# Fitting a helical minibinder to a methyltransferase

How can a helical binder cover greasy side chains while also satisfying the charges and backbone polar groups among them? That is the problem at this site on a SAM-dependent methyltransferase from Peptoniphilaceae, where helices, strands and loops meet.

Target sequence: MDYQIYFIPTPIGNLEDMTIRAINTLKKVDIIACEDTRESKKLLDYYEINKPLTSYHKFNETSKSIEIIENVKEGKTYGVITDQGMPGISDPGHILIKQCIEENVSYTILPT

Starting binder, 69 residues: QRRRRGLSREEEIREYYYFAYYHYRKILYYILKDDEKEGGTEKSKKKSKKLAKKAKKNFIKQIIDFINN

The two are predicted to dock like this:
């Protein structure tokens, strides 16, 4: 894996339109962060993506960002599914991305 | 990765560049916004310049990796 964190934008939060690159990336990461773990699990199961899920949303973004940064520094990789397709526009994506830059954590944003 | 119908590799790279550049510009916006919240002190300006340099480095890496992949 070339990055510690992979942001996977989804148009309007619709996982049905994921690219093959996004699917293959999610099969390789250690943990997947998403806003609604129950809803996301249904579609991820359809793609045969069997990874631990954790919630990441407006109400837990500060504490979850700290946890994610700590875990990637210990050698874990994350896929972060965003609902708006533009993680730099969404507040949750902004906090984590800023922390990545501050802490020298490598990240990328996958093409849609 | 996924190619659009009728797009050359050069066109795919150009599309990704603008996509990644748009996100990079948004990151810079948030860095400047946070500097403004800190009152624009000399300490805050120095921190923001460091963050902006790191953001640029990451953006360039994303482009190079996409070109090579």

Nothing here is measured in a lab: both the structures and the effects of the changes are computed. Each variant changes the binder and is compared with the template, the best design so far.

## Facing the target's strand

What does Q62K do to a second-helix glutamine that rests on target T108?

Result: Predicted affinity decreases sharply, and the model finds no reliable docking. A long, charged side chain may be hard to accommodate beside the strand.

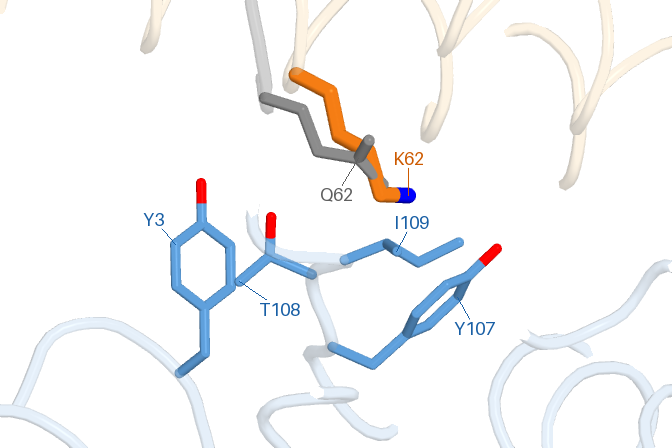
Q62K near target Y3, Y107, T108 and I109, with the old side chain gray, the new one orange and target residues blue. Dashes in these pictures mark polar contacts in a single prediction; the text follows the consensus of the predictions, so the two can differ.

How does Q62N fare at the same contact with target T108?

Result: Predicted affinity increases, and this becomes the template. N62 still packs against target T108 and hydrogen-bonds to it, to Y3 and to the Y107 backbone. The shorter amide probably sits at a better distance, although binder Y16 loses its backbone bond to target I109.

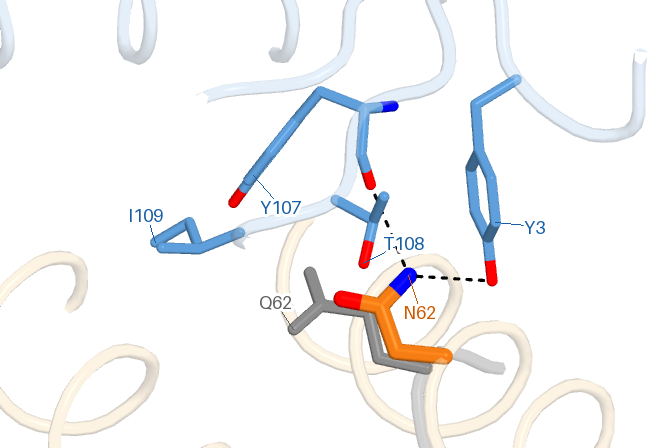
Q62N near target Y3, Y107, T108 and I109.

## The first helix and its surroundings

What follows from Q1E, F19W, D34L and K54R together? Q1 lies against target P111, F19 covers target I109, L110 and P111, D34 pairs with target K98, and K54 meets target I101 and N104.

Result: Predicted affinity holds steady, so the template stays. W19 reaches target G85, M86, I109 and T112, and R54 bonds to the backbone of target I101 and E102. E1 has no lasting partner, and L34 gives up the salt bridge. Gains and losses may cancel.

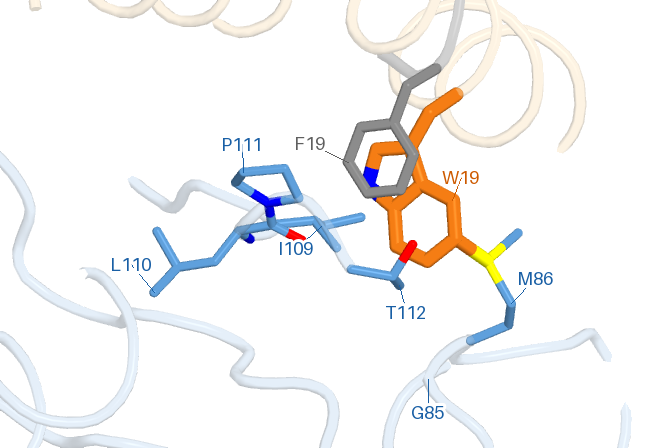
F19W among target G85, M86 and I109 to T112.

What about Y30F with D65W? Y30 leans on target H94, and D65 hydrogen-bonds to target Y3.

Result: There is no clear shift in predicted affinity, and neither change is kept. F30 adds target I89, while W65 spreads over target D2, Y3, T108 and L110. Binder N62 loses its backbone bond to target Y107, which may offset the broader coverage.

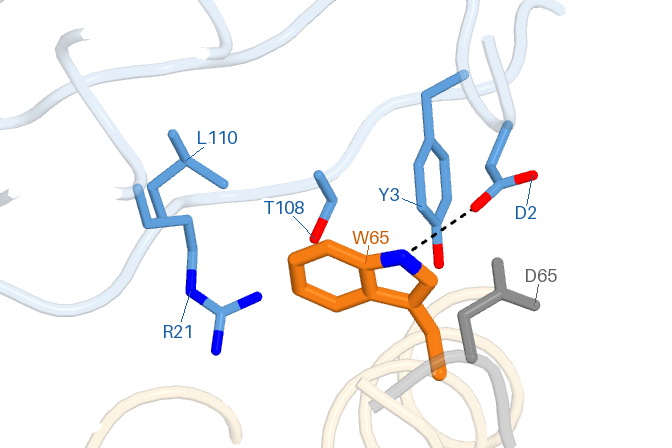
D65W near target D2, Y3, T108 and L110.

How does H23E affect a first-helix position that packs against target I109?

Result: Predicted affinity decreases, and histidine stays. E23 still touches target I109, but a carboxylate probably pays to shed water beside this hydrophobic residue. Binder N62 also loses its bond to the target Y107 backbone.

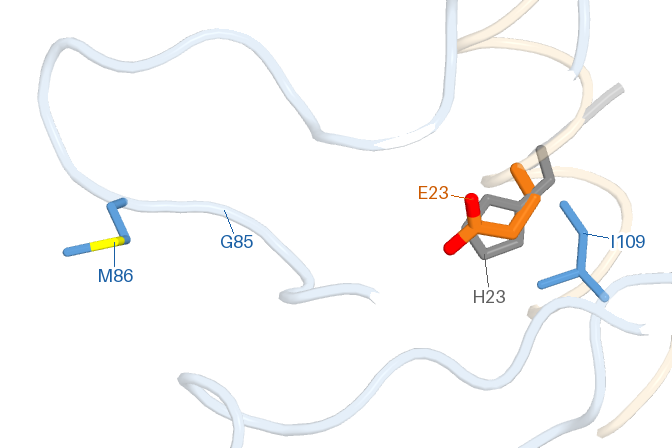
H23E near target G85, M86 and I109.

Does Q1M matter, where the tail's glutamine touches target P111?

Result: Predicted affinity is essentially unchanged, and the change is dropped. M1 touches the same proline, perhaps too loosely for a greasier side chain to count.

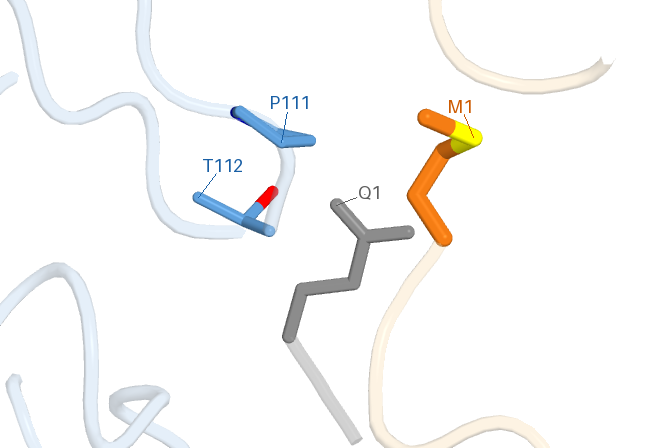
Q1M near target P111 and T112, with the old binder laid onto the new pose.

What happens with F19M and H23N? Both old residues contact target I109, and F19 also reaches target L110 and P111.

Result: The pair increases predicted affinity and joins the template. Both new residues pack against target I109. Binder Y16 regains its bond to that residue's backbone, and binder K61 bonds to target Y3. Slimmer side chains may let the helix settle closer, though neither change is tested alone.

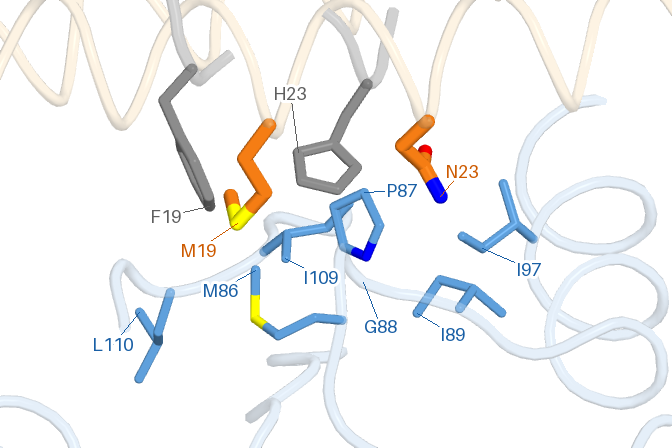
F19M and H23N near target M86 to I89, I97, I109 and L110.

## Across both helices

What is the effect of Q1R, Y22A, L51Q and K54L? Q1 brushes target M18, T19 and T112, and Y22 rests on target P87. On the second helix, L51 covers target I101 and E102, while K54 packs against target I101 and bonds to N104.

Result: A large decrease in predicted affinity rules out this set. R1 has no stable contact, A22 still meets target P87, Q51 bonds to target E102, and L54 only grazes target I101 and N104. Uncovering I101 is a plausible cause, but the changes cannot be separated.

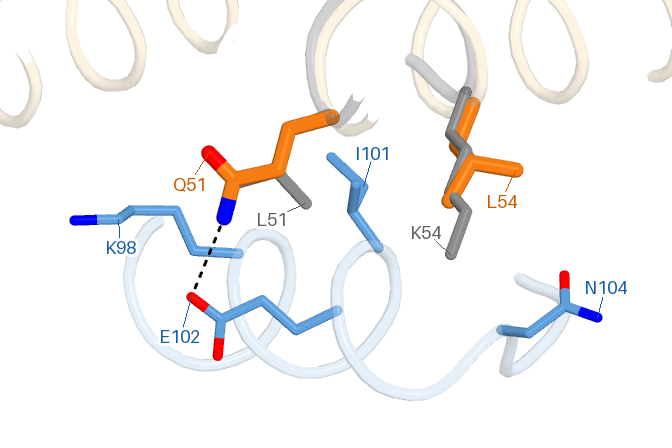
L51Q and K54L near target K98, I101, E102 and N104.

What does N58I do? This asparagine packs against target Y107 and hydrogen-bonds to it, including to its backbone.

Result: Predicted affinity decreases steeply, with no dependable pose, and N58 stays. Isoleucine's side chain cannot make those bonds, which may matter in this template.

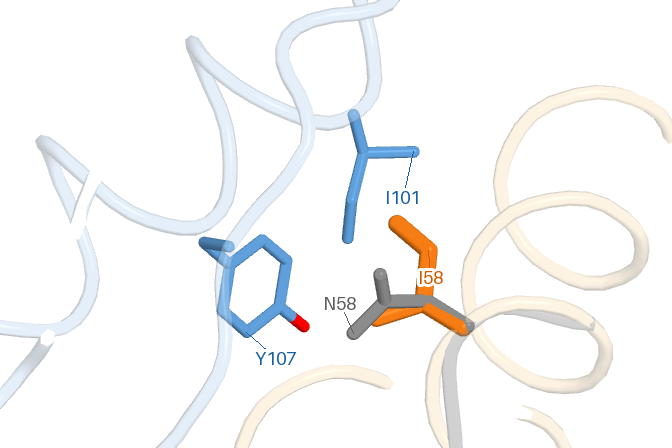
N58I near target I101 and Y107, with the variant laid onto the earlier design's pose.

How do the reversions N23H and N62Q play out? N23 touches target I109, and N62 bonds to target Y3, T108 and the Y107 backbone.

Result: Together they decrease predicted affinity, so both asparagines remain. H23 gains contacts with target P87, G88, I89 and H94, but Q62 merely packs against target T108. Given the earlier comparison at position 62, its lost hydrogen bonds are the likelier cause.

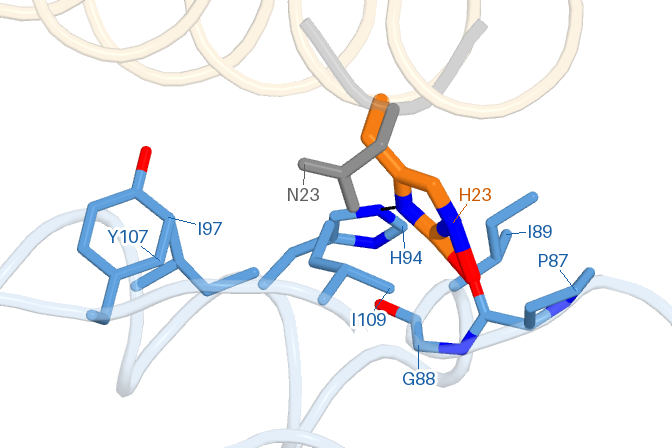
N23H near target P87, G88, I89, H94 and I109.

What comes of R3H with K26I? R3 has no regular partner, while K26 forms a salt bridge with target D91.

Result: Predicted affinity stays level, and the template stands. H3 remains free, and I26 rests against target G88. The salt bridge appears dispensable, perhaps because water weakens it.

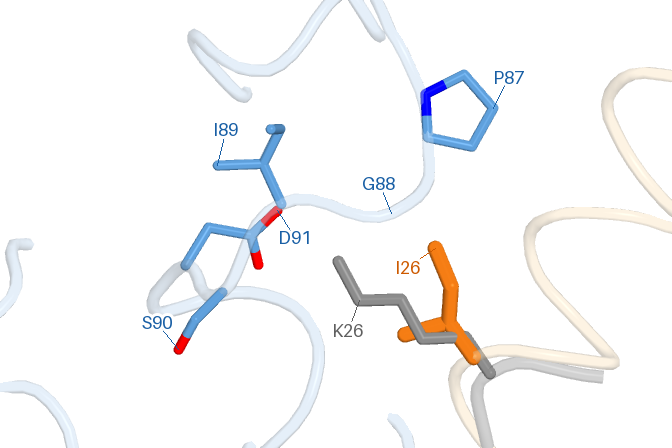
K26I near target P87 to D91.

And what of K26I, A52I, N58I and K61V together? K26 pairs with target D91, A52 makes no lasting contact, N58 bonds to target Y107, and K61 bonds to target Y3.

Result: Predicted affinity increases, and all four enter the template. I58 packs against target Y107, I26 and V61 skim target I89 and Y3 respectively, and I52 stays clear. Since N58I alone decreases predicted affinity sharply, its effect seems to depend on its companions. The contacts do not explain the gain.

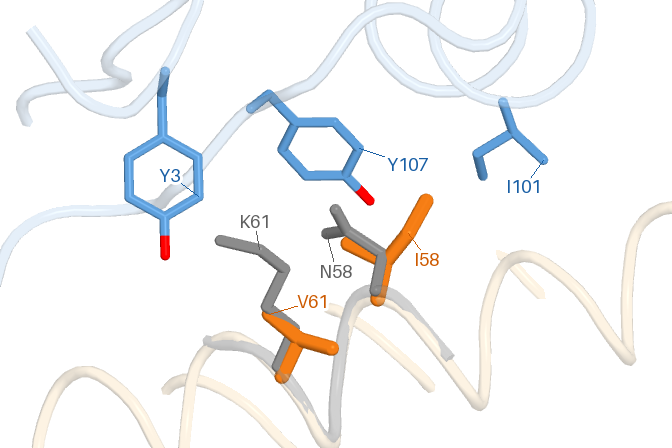
N58I and K61V near target Y3, I101 and Y107.

## The tail and the helix faces

Does R3H alone matter, given that R3 has no settled contact?

Result: Predicted affinity barely moves, and R3 stays. H3 only brushes target I20, as might be expected of a mobile tail.

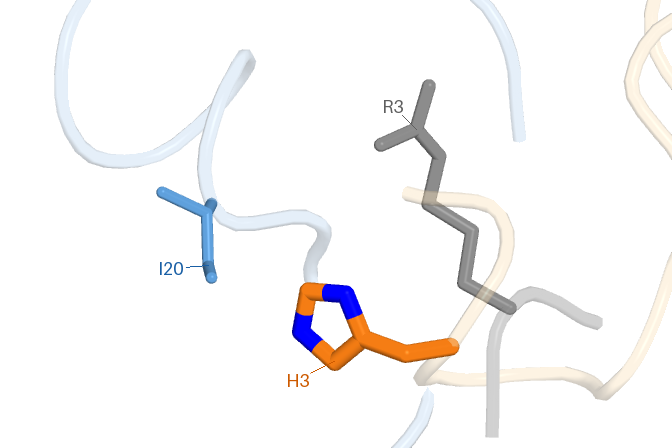
R3H near target I20, with the old binder laid onto the new pose.

What about R2H with K37E? R2 hydrogen-bonds to target T112, while K37, on the first helix, has no steady partner.

Result: Predicted affinity is much the same, so neither is adopted. Neither new residue holds a contact, suggesting that the tail's hydrogen bond contributes little.

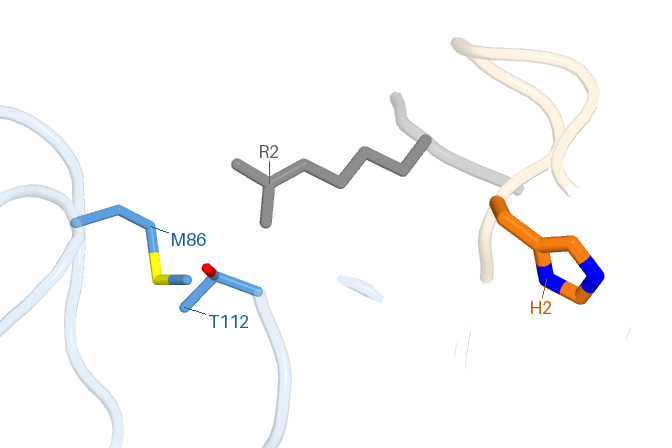
R2H near target M86 and T112.

What does S8T do at a loop position with no regular target contact?

Result: It leaves predicted affinity about where it was and is not kept. T8 also stays clear, so its extra methyl group probably has nothing to engage.

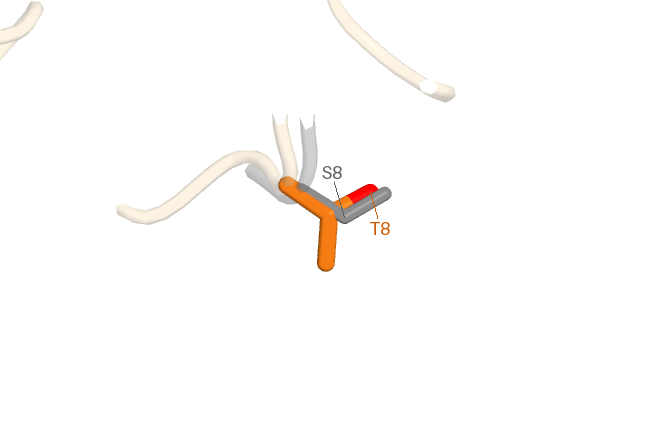
S8T, with no target residue close enough to draw.

How do L51A and N69Q fare? L51 covers target I101 and E102, and the backbone of terminal N69 bonds to target R21.

Result: Predicted affinity decreases greatly, leaving no trustworthy pose, and the template stands. Glutamine could offer the same backbone bond, so losing leucine's bulk is the likelier, though unproven, cause.

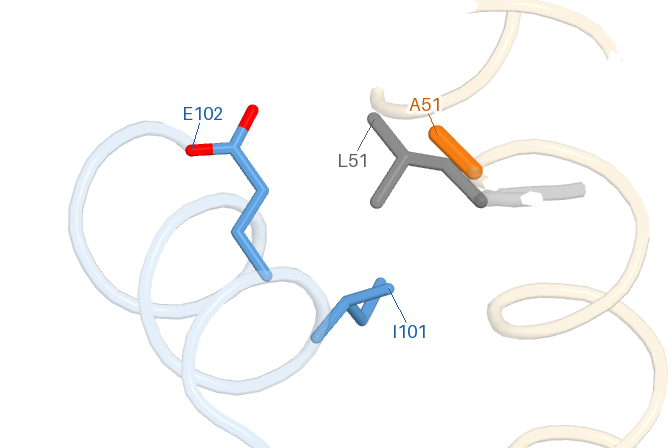
L51A near target I101 and E102.

## What this target wants

The best design carries F19M, H23N, K26I, A52I, N58I, K61V and Q62N. Its interface is confidently modelled, and its predicted affinity is far above that of the start.

Final binder: QRRRRGLSREEEIREYYYMAYYNYRIILYYILKDDEKEGGTEKSKKKSKKLIKKAKKIFIVNIIDFINN

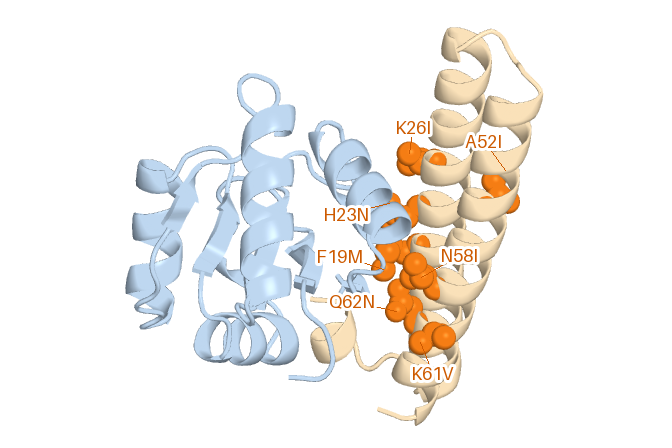
The final complex, with the target pale blue, the binder pale orange and side chains that differ from the start as orange spheres.

Along the target's strand, the predictions favor a short, neutral amide at binder position 62 to bond with target T108, and modest, uncharged side chains at 19 and 23 over target I109. Binder Y16 adds a bond to the I109 backbone. Isoleucine at 58 suits target Y107, but is favored only alongside its companion changes.

Against the target's helix, the predictions favor keeping L51 over target I101, since both variants that replace it, each with other changes, lose much predicted affinity. Binder I27, Y30 and I31 cover target H94, I97 and K98, while binder D34 and K47 pair with target K98 and E102, though none of these is tested alone.

The predictions argue against lysine at 62, glutamate at 23 and N58I by itself. They show little to gain from the tail changes or the tryptophan-bearing variants tried here.